User: The target is COA8 family protein CG14806, mitochondrial, from Rhabditida.

Target sequence: MCIHDDQIRMDRRYDWVGPPHPVSKIRPIKLRRVDNESDLERQYREAREELNRWNSAFWAKHNSLFDTKKAEFVEQRKKELGRIEQISANDLSVFYKQFLDSQYTSMMAYNKAHNLSAFYIIPCSYM

Starting minibinder: NIEAEVLYLGYEAQKEMQSNIDIFKVTDDDEEYEESEATRFKKEKLFIKFNMLLNKLSELLKDPDPSDKKIEKIGKKMDKVLEKFKKLVAKLQ

Modelled complex:
């Protein structure tokens, strides 16, 4: 699936869920178009599709950074321990804390932005 | 370190929930996505709550000496939300 999104076969009568993004693991969506779609229905559909794309972009970036930083930590730790020692559970816990501390601000901002966007999509009667 | 492990597991659960928000029938027999709007909104509401709890946990763990009781309380709330979310997904097969 290395082809442009506009080459995905679309039946506008049905919602479409694509294959998982290789890095984010999130499936893209294209929601159906109802007959005589109102401006409000269009805004809802476009907001849902945009939120899905935005989430996929965030998690792709986050997952890539996590993998890169984990690999760097493991290689550095192996140099410190010598070639015989394996990375311990305590070593991995140190990495997890370091990485999560480094991502504190970005994760806080992401969760708040996501929740704000999702909140405006959900009808008030359903909250 | 238990604190880092709990936060890491929280992020892993967040990723899993995110991947199941927009996917209703993983083994779909056709291209139509038939999840009701009500179910989708219930899943989104639970996900929003989970994210708020995850932020509270992350903020708590910035403290160099965080309260073990507060960590445990937040973790239990997150587990409850996650289980409710999983039940909604499981009902859809």
């Amino acid at each position: 699936m290395c082809i442009h999104d506009d080459q995905i076969r679309m039946d506008r009568r049905y919602d479409w869920v694509g294959p998982p993004h290789p890095v984010s693991k999130i499936r893209p969506i294209k929601l159906r178009r109802v007959d005589n779609e109102s401006d409000l229905e269009r805004q809802y559909r476009e907001a849902r599709e945009e939120l899905n794309r935005w989430n996929s972009a965030f998690w792709a970036k986050h997952n890539s950074l996590f993998d890169t930083k984990k690999a760097e930590f493991v290689e550095q730790r192996k140099k410190e321990l010598g070639r015989i020692e394996q990375i311990s559970a305590n070593d991995l816990s140190v990495f997890y804390k370091q990485f999560l501390d480094s991502q504190y601000t970005s994760m806080m901002a992401y969760n708040k932005a996501h929740n704000l966007s999702a909140f405006y999509i959900i009808p008030c009667s359903y909250m | 370190n238990i604190e880092a492990e709990v936060l890491y597991l929280g992020y892993e659960a967040q990723k899993e929930m995110q991947s199941n928000i927009d996917i209703f029938k993983v083994t779909d027999d056709d291209e139509e996505y038939e999840e009701s709007e009500a179910t989708r909104f219930k899943k989104e509401k639970l996900f929003i709550k989970f994210n708020m709890l995850l932020n509270k946990l992350s903020e708590l763990l910035k403290d160099p000496d965080p309260s073990d009781k507060k960590i445990e309380k937040i973790g239990k709330k997150m587990d409850k939300v996650l289980e409710k979310f999983k039940k909604l997904v499981a009902k859809l097969q």

All structures and binding effects here are computed, not measured, and may be mistaken.

How does F47T+L61E change binding to the target?

Model: It is predicted to erode binding severely. In the starting design, our reference, F47 on helix 2 rests against target H114, while L61 only grazes target K97. The mutant cannot be placed reliably, and neither substitution can be blamed alone.

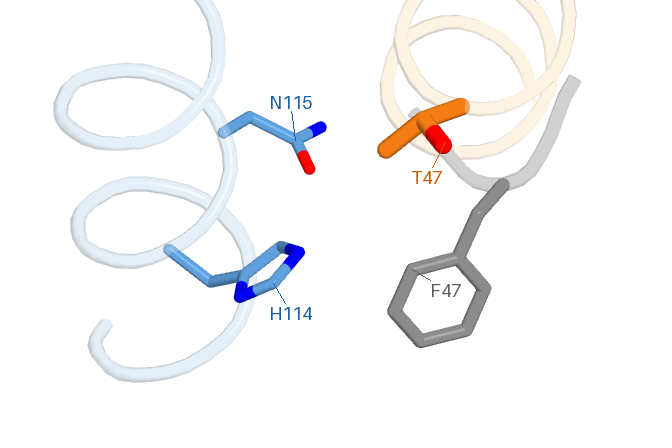
F47T overlaid on the reference pose near target H114 and N115, with the old side chain gray, the new one orange and target residues blue. Each close-up shows one of several predicted models, with close polar atoms joined by dashes; a bond that most other predictions lack is treated as absent in the text.

User: Would swapping the reference for Y11D improve our hit?

Model: No, it is a large predicted setback. Y11 on helix 1 lies against target L100 and M107, and no dependable pose emerges with aspartate. A short, charged side chain probably suits that hydrophobic patch poorly.

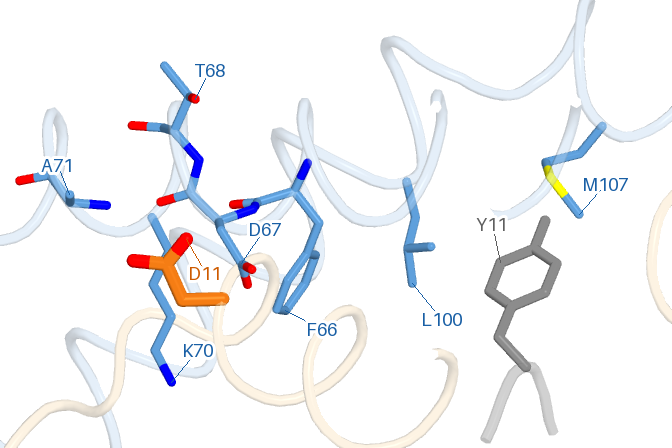
Y11D overlaid on the reference pose, with target F66, L100 and M107.

User: Does F41I+L54S improve complementarity at the interface?

Model: No, modelled binding worsens greatly. F41 on helix 2 nestles among target Y44, I122, P123 and Y126, whereas L54 just brushes target N111. Losing the ring could empty that patch, and serine could weaken the binder's fold, but there is no trustworthy pose to distinguish these ideas.

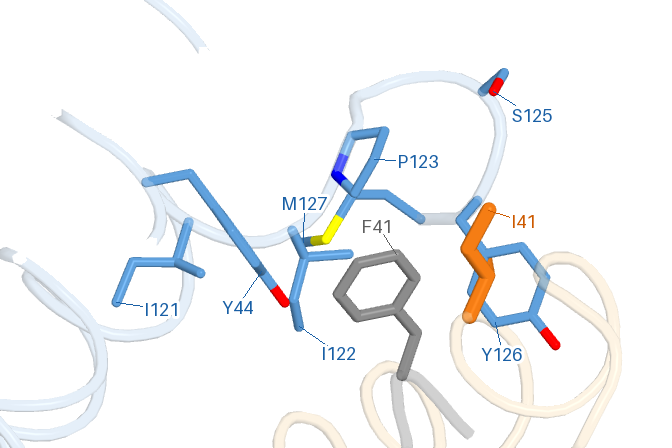
F41I superimposed on the reference pose among target Y44, I122, P123 and Y126.

User: Could R40A cost the binder some of its grip?

Model: No, the predicted grip stays about as before. R40 on helix 2 leans on target R48 despite their shared positive charge, and alanine hardly reaches it. Lost packing may offset relieved repulsion, though the pose also shifts and rearranges helix 1's contacts. The reference stays.

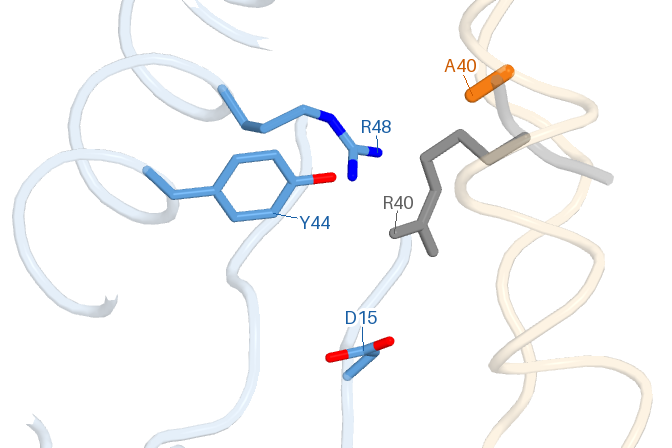
R40A beside target D15, Y44 and R48.

User: Would you keep Q18Y or drop it?

Model: Drop it; computed binding suffers badly. Q18 on helix 1 fits against target I26 and N55 and hydrogen-bonds to target Y110. The mutant has no reliable pose, perhaps because a rigid aromatic ring is too bulky here.

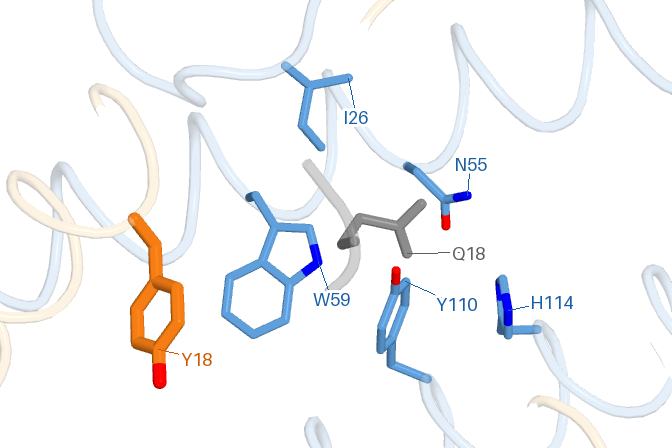
Q18Y overlaid on the reference pose near target I26, N55, W59 and Y110.

User: Rank K45W+E59F against the reference: which is expected to bind more strongly?

Model: Neither; they look equivalent in the predictions, so the reference stands. On helix 2, K45 skims target I122, Y126 and M127, and tryptophan finds no lasting partner. E59 rests on target Y104, which phenylalanine only grazes. Neither new ring appears to add useful packing.

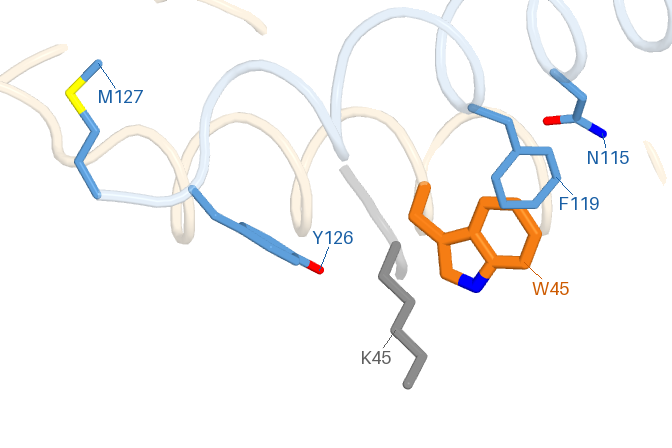
K45W with target N115, F119, Y126 and M127.

User: Briefly, what does Y11I+E31F do to binding?

Model: It sharply erodes predicted binding. The binder gives up the Y11 ring that meets target L100 and M107, along with E31, a helix 2 residue in faint contact with target Y14 and W16. No credible pose remains. Position 11 may need more reach than isoleucine offers, but E31F could also contribute.

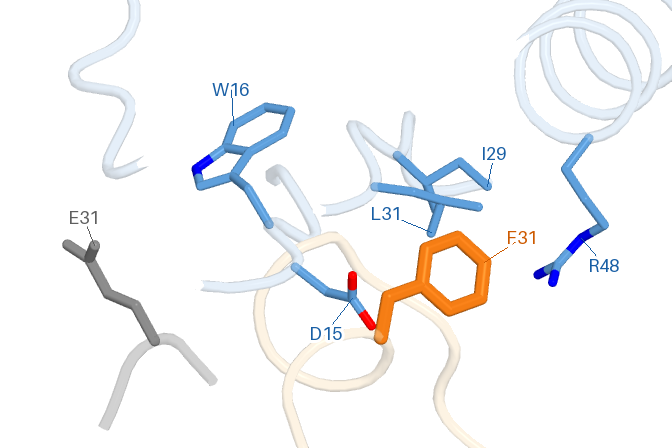
E31F superimposed on the reference pose near target D15, W16 and I29.

User: Would F41M+F47H make a better hit than the reference?

Model: No, the prediction is a major setback. Helix 2 loses both the ring in the patch around target I122 and the ring against target H114. Flexible methionine and more polar histidine may be poor stand-ins, though their contacts cannot be modelled with confidence.

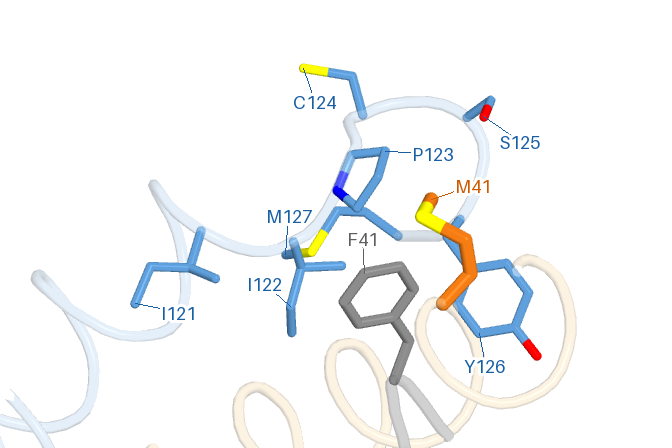
F41M overlaid on the reference pose beside target I122, P123 and Y126.

User: Does Q18L+E31I give a better fit to the target?

Model: No, predicted binding is far worse, with no convincing pose. Leucine cannot make Q18's hydrogen bond to target Y110, and isoleucine removes a charge at the binder's edge near target Y14 and W16. This pair does not reveal which change matters.

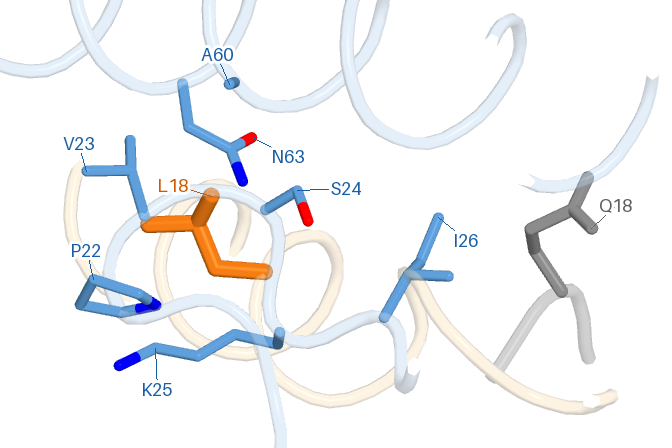
Q18L laid over the reference pose, with target K25, I26 and N63.

User: Might E31I+N51Y loosen the binder's hold?

Model: Yes, the modelled hold loosens drastically. E31 has little contact to lose, but N51 on helix 2 sits against target N111 and hydrogen-bonds to target N115. Tyrosine may crowd that close approach, although the mutant's placement is uncertain and E31I is again present.

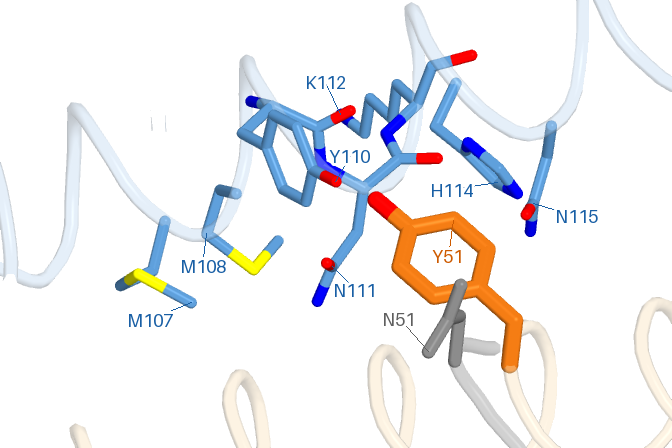
N51Y overlaid on the reference pose near target N111, H114 and N115.

User: Is E37R+N51G one to keep or drop?

Model: Keep it; predicted binding improves greatly, and it becomes the reference. On helix 2, R37 retains glutamate's hydrogen bond to target Y44 and adds packing against that residue. G51 gives up the bond to target N115 but bonds to target N111 through its backbone, perhaps because glycine allows a closer approach. The pose shifts, pairing binder E3 with target K97 and moving binder L7 from target L100 to S93 and Y96. Neither substitution earns sole credit.

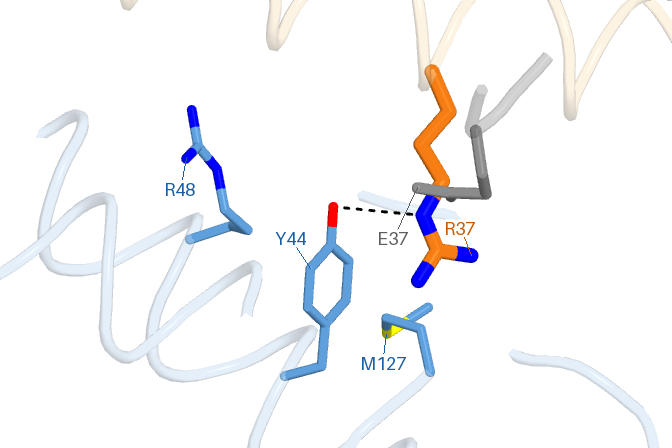
E37R beside target Y44, R48 and M127.

User: Which is expected to bind more strongly, K45M or this new reference?

Model: The reference, by a wide predicted margin. Neither lysine nor methionine at binder position 45 holds a stable target contact, so local contacts don't explain it. The pose does move, and binder Y11 leaves target Y96 and F99 while other contacts form.

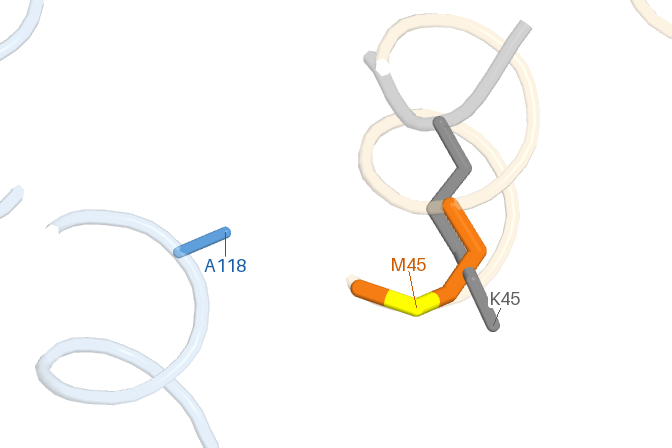
K45M with target A118.

User: In short, how does A38K affect binding?

Model: It erodes predicted binding. This helix 2 position has no persistent target partner in either the reference or the mutant. Among other changes, binder E44 loses its hydrogen bond to target H114, so the effect may be indirect.

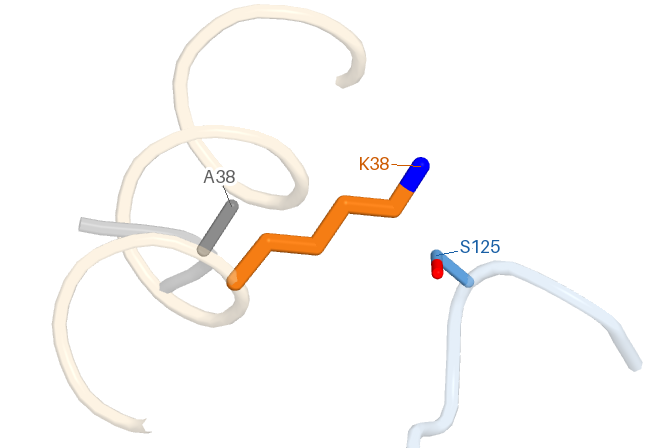
A38K with target S125.

User: Would trading the reference for F41D be an improvement?

Model: No, it is a large computed setback. In the reference, F41 presses against target R48 and I122. Aspartate instead hydrogen-bonds to target S125, and binder E3 loses its salt bridge to target K97. A small polar contact seems a poor exchange for a broad nonpolar surface.

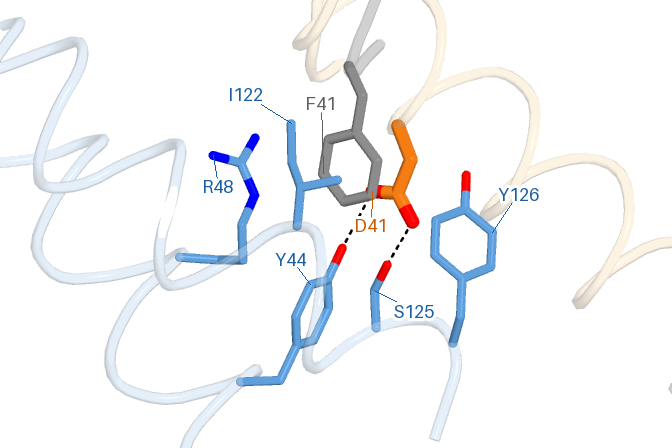
F41D among target R48, I122 and S125.

User: Does N55I in the binder make the surfaces more complementary?

Model: No, modelled binding worsens greatly. Binder N55 on helix 2 touches target Y104 and M108, while isoleucine touches target M108 and N111, and several helix 1 contacts disappear. A branched, nonpolar side chain may seat the helices less well.

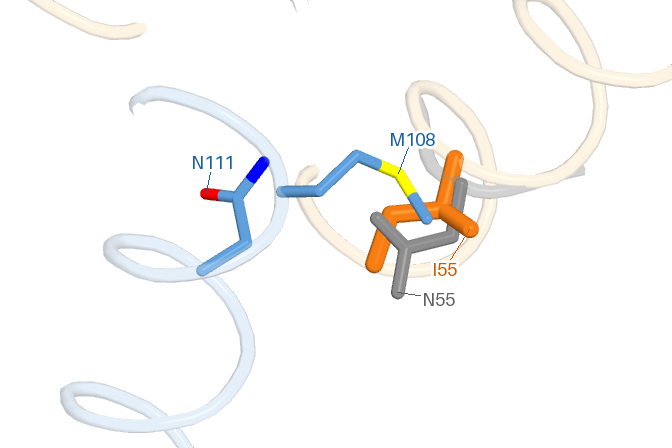
N55I near target M108 and N111, with the old binder laid onto the new pose.

User: Could N1S+E44R weaken the grip?

Model: Yes, the predicted grip loosens. The binder's first residue only brushes target N90 either way. E44 on helix 2 forms a salt bridge with target R48 and a hydrogen bond with target H114. Arginine keeps the latter and reaches target L51 and A118, but forfeits the salt bridge. The charge reversal is a plausible cause, though it isn't isolated.

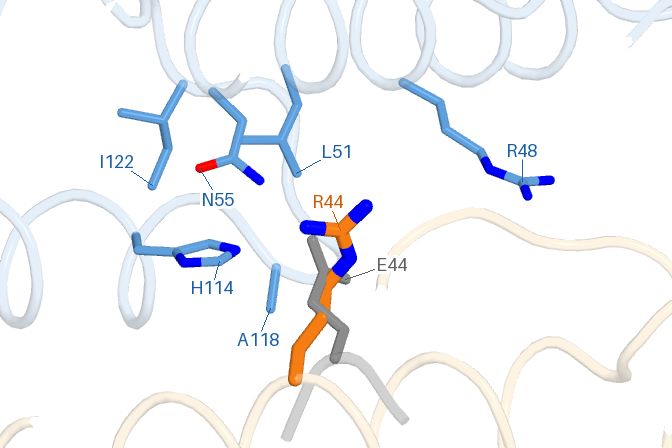
E44R among target R48, L51, H114 and A118.

User: Would you keep or drop R37E?

Model: Drop it; predicted binding suffers. Glutamate still hydrogen-bonds to target Y44 but lacks arginine's packing there, and salt bridges from binder E3 and D30 to target K97 and R32 vanish. This lone reversion indicates that R37 itself contributes, probably by laying its long side chain against the tyrosine.

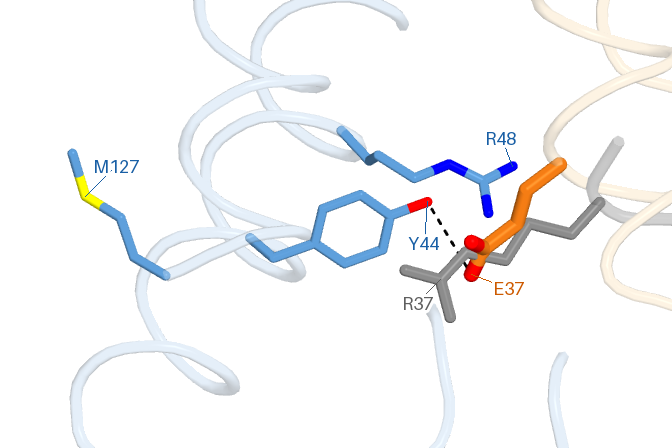
R37E beside target Y44, R48 and M127.

User: How does V26P+G51N rank against the reference?

Model: The reference is predicted to bind more strongly. Binder loop position 26 grazes target Y14 with either side chain. Restoring N51 replaces glycine's backbone bond to target N111 with only glancing contacts to N111 and H114. That fits a preference for minimal bulk at 51, although proline could also constrain the loop.

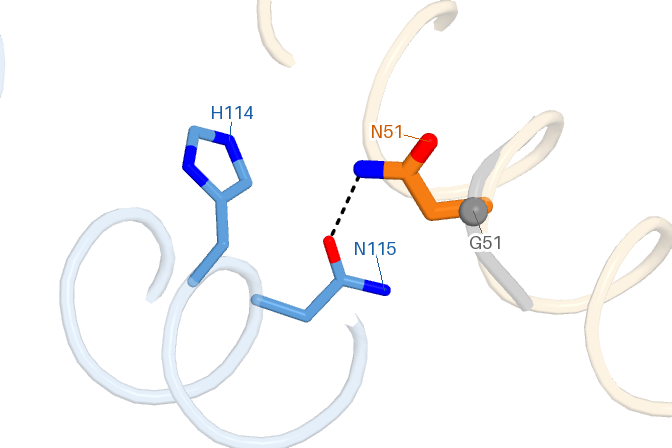
G51N near target H114 and N115, with the old binder laid onto the new pose.

User: How does Q18L alone change binding?

Model: It boosts predicted binding and becomes the reference. Beforehand, Q18 lies against target W59 and hydrogen-bonds to target N63. Leucine settles among target I26, N55 and W59, where its moderate, nonpolar bulk probably suits the isoleucine and tryptophan. The pose shifts, returning binder L7 to target L100 and breaking binder E3's salt bridge. The earlier result with Q18L+E31I may therefore reflect E31I or the absence of R37 and G51.

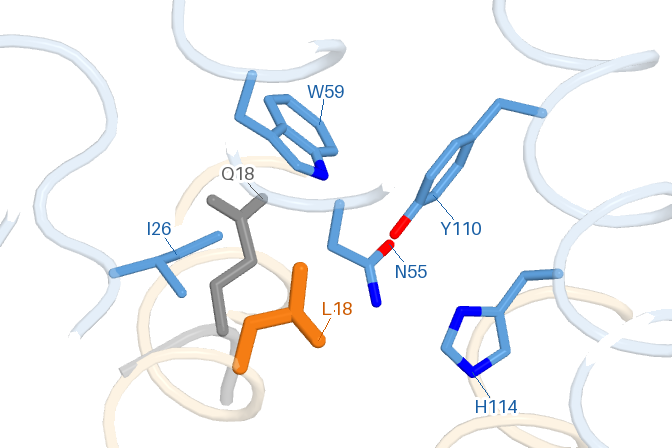
Q18L among target I26, N55 and W59, with the old binder laid onto the new pose.

User: Which design is best overall?

Model: The one carrying Q18L+E37R+N51G, which is predicted to bind far better than the start and has a confidently modelled interface.

Final sequence: NIEAEVLYLGYEAQKEMLSNIDIFKVTDDDEEYEESRATRFKKEKLFIKFGMLLNKLSELLKDPDPSDKKIEKIGKKMDKVLEKFKKLVAKLQ

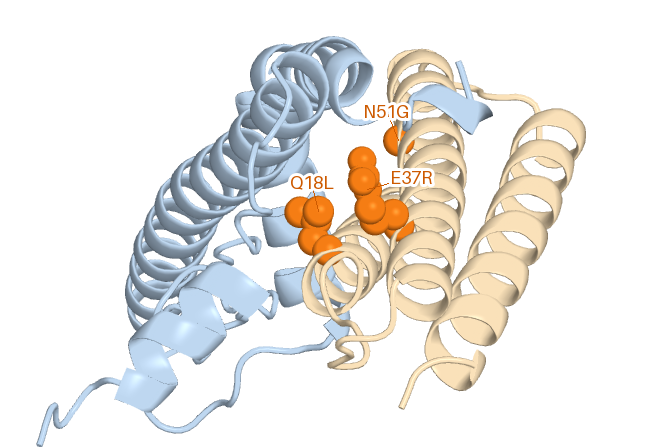
The whole final complex, with the target pale blue, the binder pale orange and the side chains that differ from the start as orange spheres.

User: What does this target want from a binder?

Model: The predictions favor a broad interface built from two helices and the loop between them. On helix 1, they favor tyrosine at 11 against target L100 and M107, and a medium-sized hydrophobic residue at 18 beside target I26 and W59, at least alongside R37 and G51. In the loop, binder D22 pairs with target R48 and binder F24 covers target W16 and V17, though no mutant tests them.

On helix 2, they favor arginine at 37 against target Y44, phenylalanine at 41 against target I122, P123 and Y126, and asparagine at 55, which hydrogen-bonds to target M108 and N111 in the final model. Paired substitutions give weaker support for binder E44 and F47 beside target H114, and for glycine at 51 against target N111.

The predictions argue against aspartate at binder positions 11 or 41, tyrosine at 18, isoleucine at 55 and, less certainly, bulk at 51. They also disfavor K45M and A38K, so a position without a steady target contact is not necessarily free to change.